# Designing an antibody against a plant U-box domain

The target is the U-box domain of Arabidopsis thaliana U-box domain-containing protein 33: IAPPYFICPIFQEVMQDPHVAADGFTYEAEAIRAWLDSEHDTSPMTNVKLSHTSLIANHALRSAIQEWLQHHL

The starting antibody Fv, with each chain numbered sequentially: VH: QVQLVQSGAEVKKPGASVKVSCKGSGYTKHSLDAHWVRQAPGQRLEWIGEILLFNGNPKYNQKFKGRVTLTVDISASTAYMELSSLRSEDTAVYYCARWLVRPPRRIWGQGTLVTVSS VL: DVVMTQSPLSLPVTPGEPASISCRSSQSLLFSDGRTYVNWYLQKPGQSPQLLIYGNPKRASGVPDRFSGSGSGTDFTLKISRVEAEDVGVYYCMQMLNGQGTFGQGTKVEIK

Predicted structure:
Amino acid sequence: IAPPYFICPIFQEVMQDPHVAADGFTYEAEAIRAWLDSEHDTSPMTNVKLSHTSLIANHALRSAIQEWLQHHL
Amino acid sequence: QVQLVQSGAEVKKPGASVKVSCKGSGYTKHSLDAHWVRQAPGQRLEWIGEILLFNGNPKYNQKFKGRVTLTVDISASTAYMELSSLRSEDTAVYYCARWLVRPPRRIWGQGTLVTVSS
Amino acid sequence: DVVMTQSPLSLPVTPGEPASISCRSSQSLLFSDGRTYVNWYLQKPGQSPQLLIYGNPKRASGVPDRFSGSGSGTDFTLKISRVEAEDVGVYYCMQMLNGQGTFGQGTKVEIK
């Protein structure tokens, strides 16, 4: 059972490539990019307009997820 | 081969409600949303609203707020649009559409004709 | 609400020639990353709409490269470099600023 903070809010599965969006939340990169490409300019979490569409890799979270996966088959 | 199949045509009287279903088949688990759009005879496309498939949260065109309810049954891969207090000007073809992630594209249902006549 | 205004509303075309459809929004649709959230759809006679351009200027999967989108801010253009008979139908621009979608009036493209 993965910790909730490892789970992409959009895809509802453990993230492989977590990225931080303008709303400060972390998503699977493919999920948040698809969200933006599918006519959304708001946060999936808050419904507030995003100030930009830049995404930043969340390296610390990715490392935590990979470590957790090594201990859970 | 993902398809959206909508429920059949409806004939309603003014003041009634209608509920249109939109079922996905050949489903992928990475479908983001279900949009609803209508087209009255000879008119432009009109956006009704959207429901997010991953959390069930709807957004409505303000024009329809109070008369439209969007819901989703995720386990059945089915989205629903219910429009209440029907008027003759609600006569239209109602379409559902979803965004698929792999590959990125928007797919549409076949449309559902709703006729409101006194 | 954002109003999307298309011109022309009717566009007779000769096969093999270029065609151009304009769409103007009542507000800027420009996002800080230089993208605009404008989509173009084609509705062929008797069919459901189909997506041509999303996130202007991205072409949807399976759409021929003769279709291209351009423009930013408030002025957008869909171009067809060489019109074919299968391109007839009504073209719509659409925006979703602040989660409120609106379509243009439509441009009916028909052969000569």

All structures and binding effects here are predictions, and experiments might show otherwise.

## The heavy-chain loops

Mutant 1. Is binding impaired by changing H:phenylalanine 54 to isoleucine and H:tryptophan 99 to leucine? (H: and L: mark the heavy and light chains; target residues have no prefix.) H:Phe54 rests on Ile10 and Trp35, H:Trp99 on Asp37 and Ser38.

Result: Yes, predicted binding is impaired, so the start remains the working design. H:Ile54 trades Trp35 for Pro9, and H:Leu99 keeps only Ser38. Aromatic rings may cover these surfaces better.

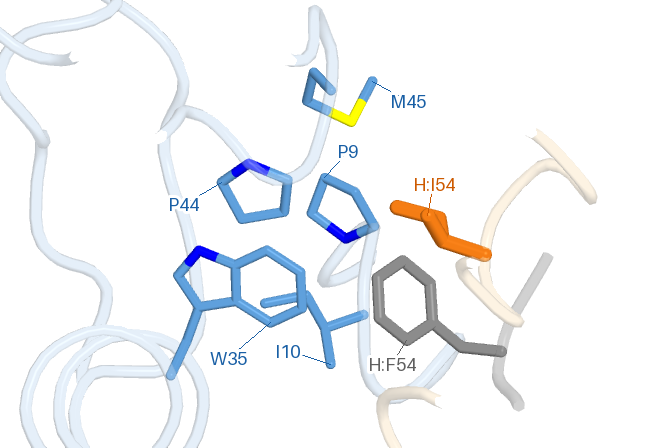
H:Phenylalanine 54 (gray) to isoleucine (orange), with target Ile10 and Trp35 (blue). Here and below, any dashes link polar atoms that lie close in one sampled model; the description keeps to bonds found in a majority of the models.

Mutant 2. Good or bad for binding: H:histidine 35 to aspartate, H:lysine 59 to tyrosine and H:arginine 102 to tyrosine? The histidine grazes Ser38 and Glu39, the lysine hydrogen-bonds to Thr42 and Asn47, and the arginine salt-bridges Glu30.

Result: Neither, as modelled, and none is kept. H:Tyr59 holds Asn47, while H:Tyr102 lies against Phe11 and Glu30, perhaps offsetting the lost salt bridge.

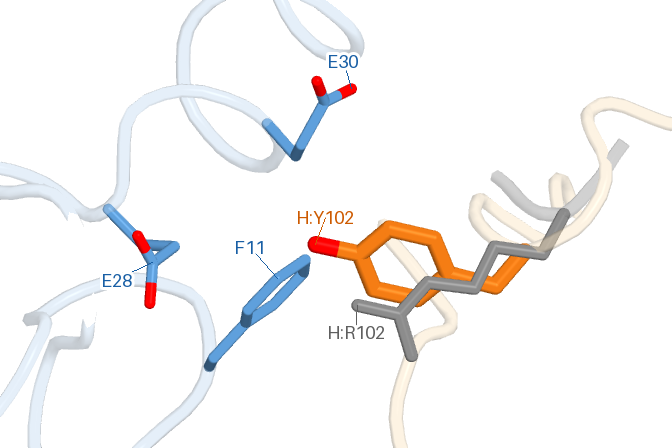
H:Arginine 102 to tyrosine, near Phe11, Glu28 and Glu30.

Mutant 3. Is changing both H:arginine 102 and H:arginine 106 to tyrosine a downgrade? They pair with Glu30 and Glu39 respectively, and H:Arg106 also bonds to the Ser38 backbone.

Result: Yes, a predicted downgrade, and discarded. H:Tyr102 hydrogen-bonds to Glu30, but H:Tyr106 only brushes Ser38. Losing two salt bridges to this acidic surface may be too costly.

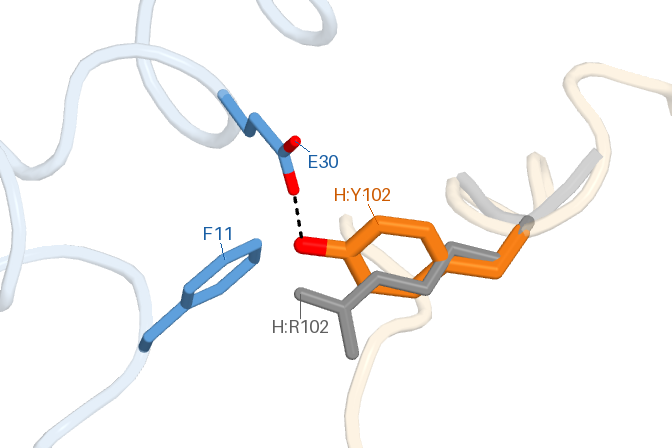
H:Arginine 102 to tyrosine, beside Phe11 and Glu30.

## Around the Trp35 helix

Mutant 4. Is binding impaired by changing L:tyrosine 37 to leucine and L:lysine 58 to arginine? The tyrosine skims Leu36 and Thr53; the lysine pairs with Asp37.

Result: No, predicted binding is slightly enhanced, and this becomes the working design. L:Arg58 keeps the salt bridge and L:Leu37 grazes Asp41, which hardly explains the gain.

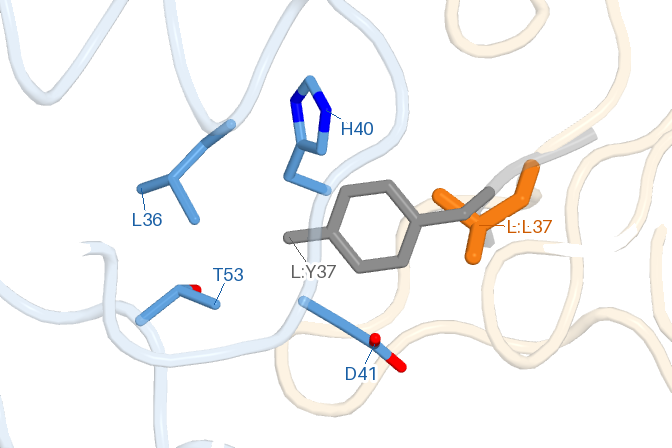
L:Tyrosine 37 to leucine, near Leu36, Asp41 and Thr53.

Mutant 5. Good or bad: H:phenylalanine 54 and H:tryptophan 99 both to leucine? The first covers Ile10, Trp35 and Pro44, the second Asp37 and Ser38.

Result: Bad, by prediction, so both rings stay. H:Leu54 shifts to Ile10, Phe11 and Gln12, and H:Leu99 misses Asp37. Again, aliphatic replacements seem unable to reproduce the rings' packing.

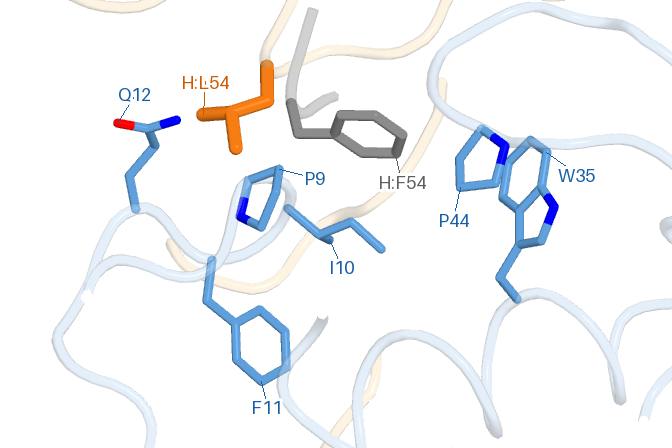
H:Phenylalanine 54 to leucine, among Ile10, Phe11 and Trp35.

Mutant 6. Should changing L:phenylalanine 31 to tyrosine and L:leucine 37 back to tyrosine count as a downgrade? The phenylalanine meets Asp41 and Thr53; the leucine just reaches Asp41.

Result: No, a computed lateral move, not adopted. L:Tyr31 bonds to the Asp41 and Leu50 backbones, but L:Arg35 now lies near Arg33, and repulsion may cancel any benefit.

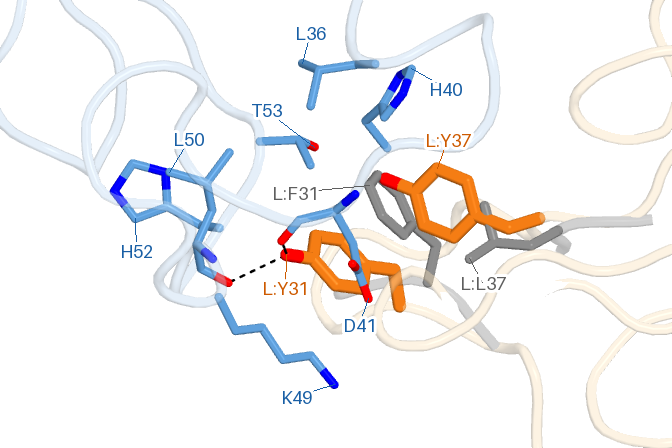
L:Phenylalanine 31 and L:leucine 37 to tyrosine, around Asp41, Leu50 and Thr53.

Mutant 7. Does binding suffer on changing H:leucine 52 to alanine and L:methionine 96 to serine? They lean on Trp35 and Glu39 respectively.

Result: Not at all; predicted binding is enhanced, and both changes join the working design. H:Ala52 has no steady contact, but L:Ser96 bonds to the Glu39 backbone. H:Asp33 gains a hydrogen bond to His40, as do H:Asn55 and H:Asn57 to the Pro44 and Met45 backbones. Smaller side chains may let the loops settle closer, although H:Arg106 loses its salt bridge.

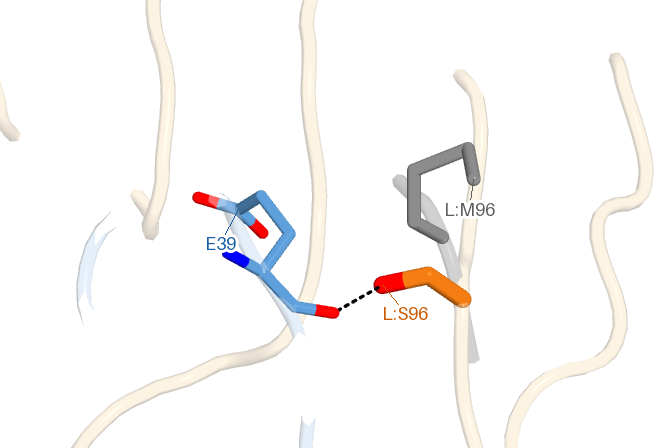
L:Methionine 96 to serine, beside Glu39.

Mutant 8. Good or bad: H:arginine 102 to histidine and H:arginine 106 to leucine? The former pairs with Glu30; the latter now merely brushes Ser38.

Result: Neither, in the prediction, and the arginines stay. H:His102 hydrogen-bonds to Glu30, and H:Leu106 touches nothing steadily. Unlike in mutant 3, H:Arg106 probably has little to lose.

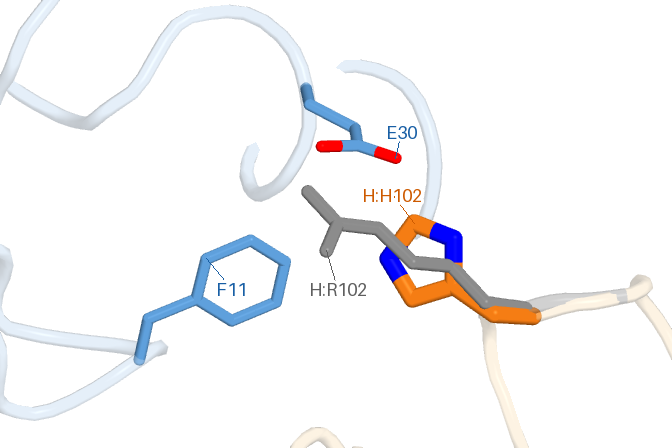
H:Arginine 102 to histidine, near Phe11 and Glu30.

## The Asp41 loop

Mutant 9. Is changing H:alanine 34 to serine and L:asparagine 98 to glutamine a step down? The alanine has no steady contact; the asparagine bonds to Lys49 and, through its own backbone, Asp41.

Result: No, a predicted step sideways, not kept. H:Ser34 stays uninvolved. L:Gln98 rests against Lys49 and retains the backbone bond, which may matter more than its side chain.

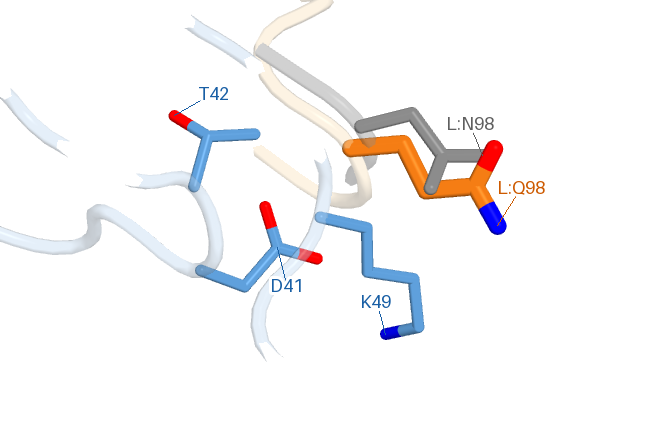
L:Asparagine 98 to glutamine, near Asp41 and Lys49.

Mutant 10. Is binding impaired when L:asparagine 98 to glutamine comes with L:valine 38 to leucine? The valine scarcely reaches Glu39.

Result: No, modelled binding is preserved, and the working design stands. L:Leu38 remains peripheral, and L:Gln98 again holds Asp41 and Lys49.

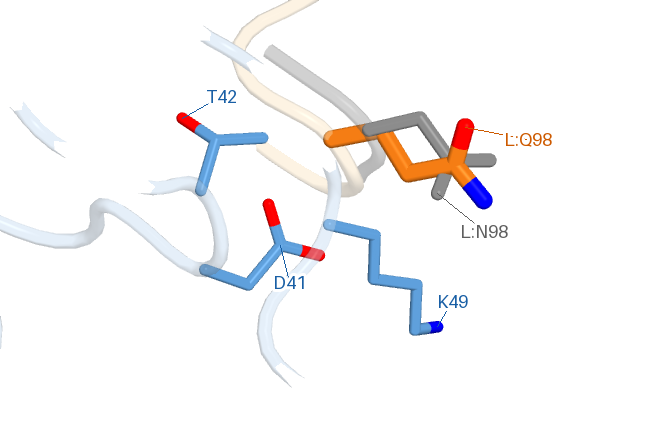
L:Asparagine 98 to glutamine, with Asp41, Thr42 and Lys49.

Mutant 11. Good or bad: those same two changes plus L:threonine 36 to serine? The threonine also skims Glu39.

Result: Neither, as computed, and nothing carries forward. L:Ser36 is equally marginal, suggesting that these edge positions tolerate conservative swaps.

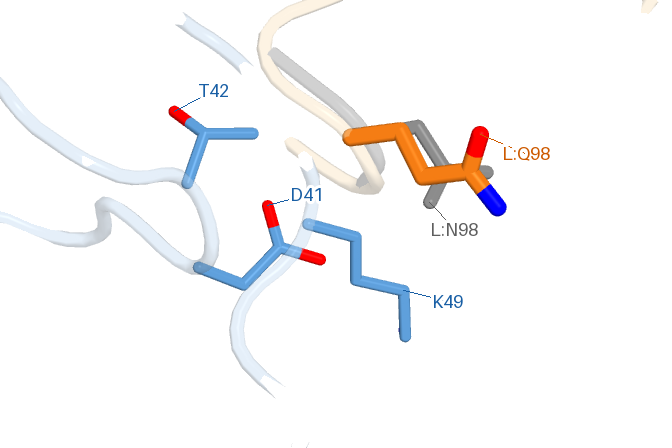
L:Asparagine 98 to glutamine, beside Asp41 and Lys49.

Mutant 12. Is it a downgrade to change H:proline 58 to threonine, L:aspartate 33 to asparagine and L:asparagine 98 to isoleucine? The proline's backbone bonds to Asn47, the aspartate to Thr53, and the asparagine to Asp41 and Lys49.

Result: No, the prediction is essentially level, and none is adopted. The Asn47 and Thr53 bonds survive. L:Ile98 only grazes Asp41, but new H:Asn57 contacts with Pro44 and Asn47 may compensate.

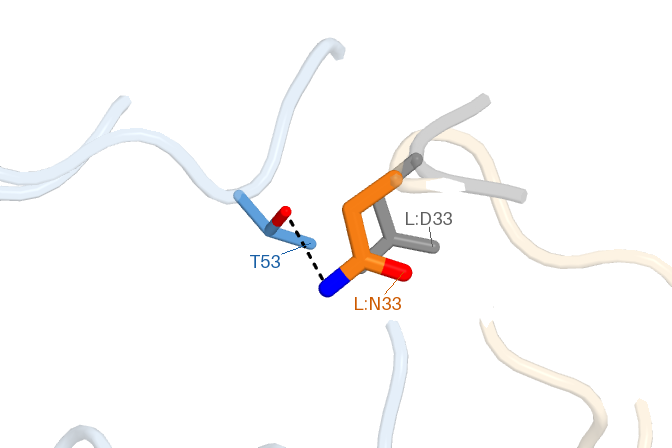
L:Aspartate 33 to asparagine, beside Thr53.

Mutant 13. Is binding impaired by changing H:proline 58 to leucine, H:tryptophan 99 to tyrosine and L:leucine 37 to lysine? The proline contacts Asn47, the tryptophan Ser38, and the leucine Glu39 and Asp41.

Result: No, it is expected to hold, and the working design is unchanged. H:Leu58 keeps the backbone bond, H:Tyr99 covers Ser38, and L:Lys37 bonds to the Leu36 and His40 backbones, apparently an even exchange.

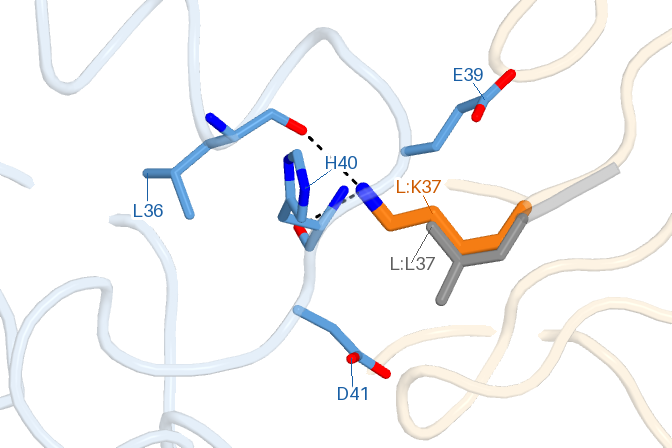
L:Leucine 37 to lysine, among Leu36, Glu39 and His40.

## The hydrophobic patch and its polar surroundings

Mutant 14. Good or bad: H:phenylalanine 54 to histidine and L:leucine 37 to asparagine? The phenylalanine covers Ile10, Trp35 and Pro44, the leucine Glu39 and Asp41.

Result: Bad for predicted binding, and dropped. H:His54 keeps those three neighbours, but L:Asn37 loses Asp41, and heavy-chain bonds to Met45 and Asn47 disappear. A polar ring may suit this greasy patch poorly.

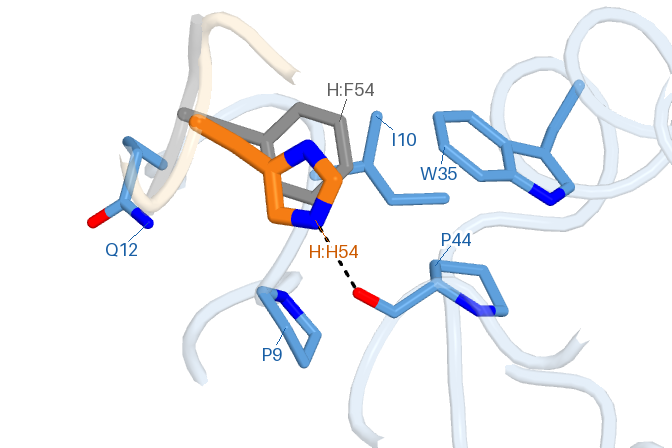
H:Phenylalanine 54 to histidine, among Ile10, Trp35 and Pro44.

Mutant 15. Should we consider H:valine 101 to phenylalanine with L:glycine 55 to histidine a downgrade? The valine sits against Phe11, Glu30 and Ala34; the glycine's backbone bonds to Glu39.

Result: Yes, a computed downgrade, set aside. H:Phe101 keeps the same partners and L:His55 adds Asp37, yet heavy-chain hydrogen bonds to Glu13 and His40 vanish. Extra bulk may displace neighbouring loops.

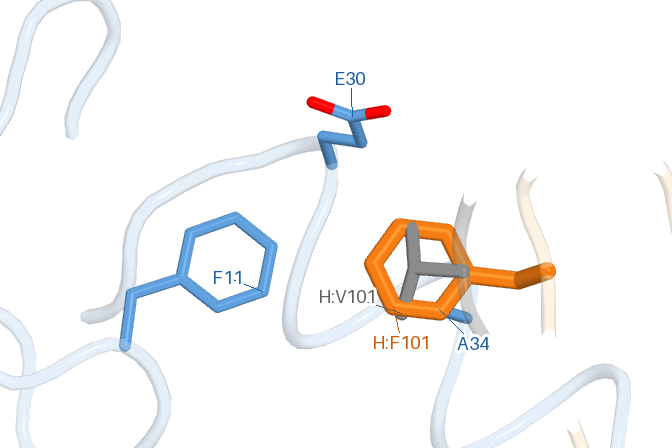
H:Valine 101 to phenylalanine, near Phe11, Glu30 and Ala34.

Mutant 16. Is binding impaired by changing L:aspartate 33 to asparagine, L:serine 96 to asparagine and L:asparagine 98 to isoleucine? The originals bond to Thr53, to Glu39, and to Asp41 and Lys49.

Result: Yes, modelled binding is impaired, so none is kept. L:Asn96 still engages Glu39, but the other two lose their bonds. Both were tolerated in mutant 12, making crowding by L:Asn96 a plausible cause.

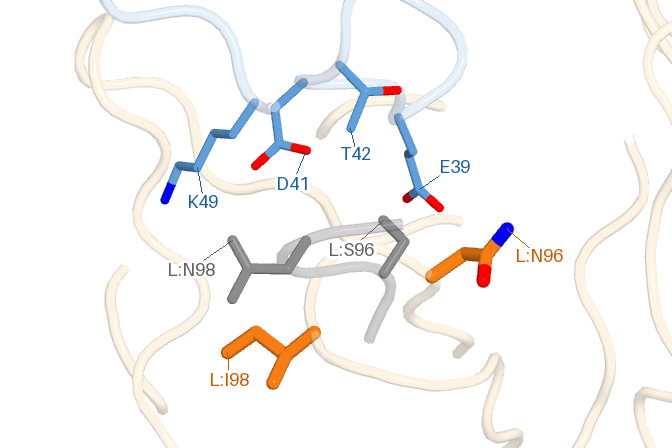
L:Serine 96 to asparagine and L:asparagine 98 to isoleucine, near Glu39 and Asp41.

Mutant 17. Good or bad: H:leucine 32 to tyrosine and L:leucine 97 to asparagine? The first rests on Ala34 and Trp35; the second brushes Asp41 and Lys49.

Result: Neither, by prediction, and both leucines stay. H:Tyr32 adds bonds to Ser38 and the helix backbone, and L:Asn97 bonds to Lys49. Lost bonds to His40, Met45 and Asn47 may balance these.

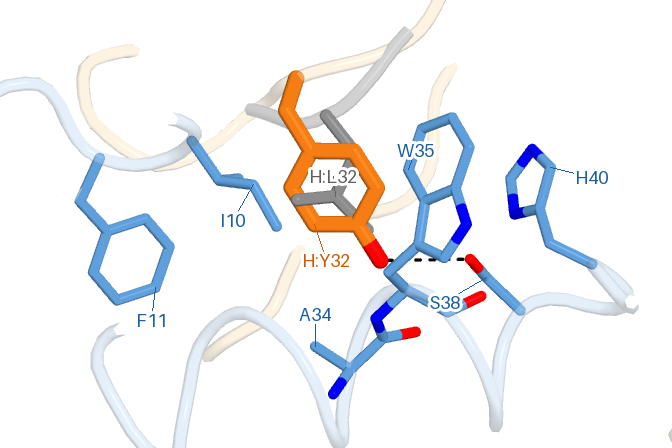
H:Leucine 32 to tyrosine, beside Ala34, Trp35 and Ser38.

Mutant 18. Is it a downgrade to change H:arginine 105 to glutamine, L:aspartate 33 to glutamate and L:asparagine 98 to glycine? The arginine has no steady partner, the aspartate bonds to Thr53, and the asparagine to Asp41 and Lys49.

Result: No, a predicted upgrade, and the new working design. L:Glu33 bonds to Ser54, L:Gly98 keeps the backbone bond to Asp41, and H:Gln105 remains unengaged. Longer reach and a more flexible loop may help, though no change is isolated.

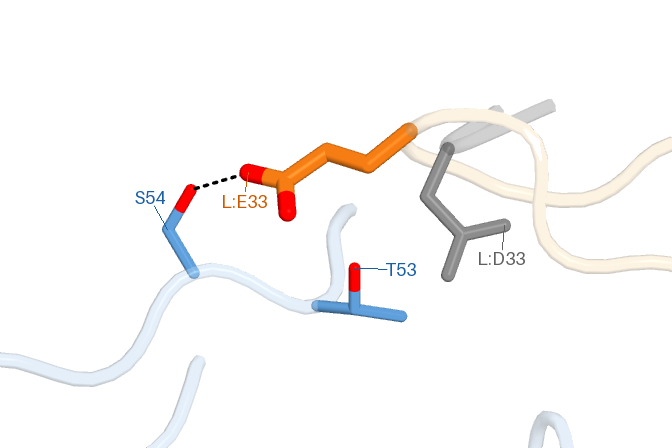
L:Aspartate 33 to glutamate, beside Thr53 and Ser54.

## The whole interface

The best design combines mutants 4, 7 and 18: VH: QVQLVQSGAEVKKPGASVKVSCKGSGYTKHSLDAHWVRQAPGQRLEWIGEIALFNGNPKYNQKFKGRVTLTVDISASTAYMELSSLRSEDTAVYYCARWLVRPPQRIWGQGTLVTVSS VL: DVVMTQSPLSLPVTPGEPASISCRSSQSLLFSEGRTLVNWYLQKPGQSPQLLIYGNPRRASGVPDRFSGSGSGTDFTLKISRVEAEDVGVYYCMQSLGGQGTFGQGTKVEIK

Its predicted binding is far better than the start's, with moderate confidence in the modelled interface.

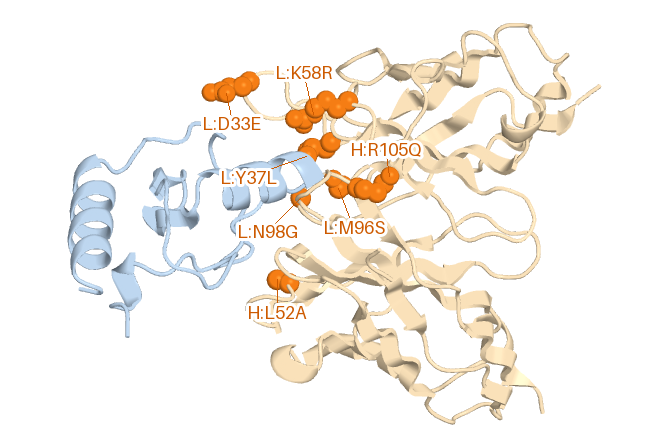
The final complex, with target pale blue, binder pale orange and changed side chains as orange spheres.

What does this target want? The predictions favor hydrophobic cover over Ile10, Phe11, Ala34, Trp35 and Pro44, supplied by H:Leu32, H:Phe54 and H:Val101, with an aromatic at H:99 against Ser38. Around these, positive side chains meet acids: H:Lys29 at Glu13, H:Arg102 at Glu30 (apparently replaceable), and L:Arg35 and L:Arg58 at Asp37.

They also favor small residues at H:52, L:96 and L:98, alongside backbone hydrogen bonds along the Glu39 to Asn47 loop, and glutamate at L:33 reaching Ser54. Since changes came in groups, the cautions are tentative: avoid replacing both H:Phe54 and H:Trp99 with aliphatics, making H:54 polar, removing two salt bridges together, or adding bulk at H:101, L:55 and L:96.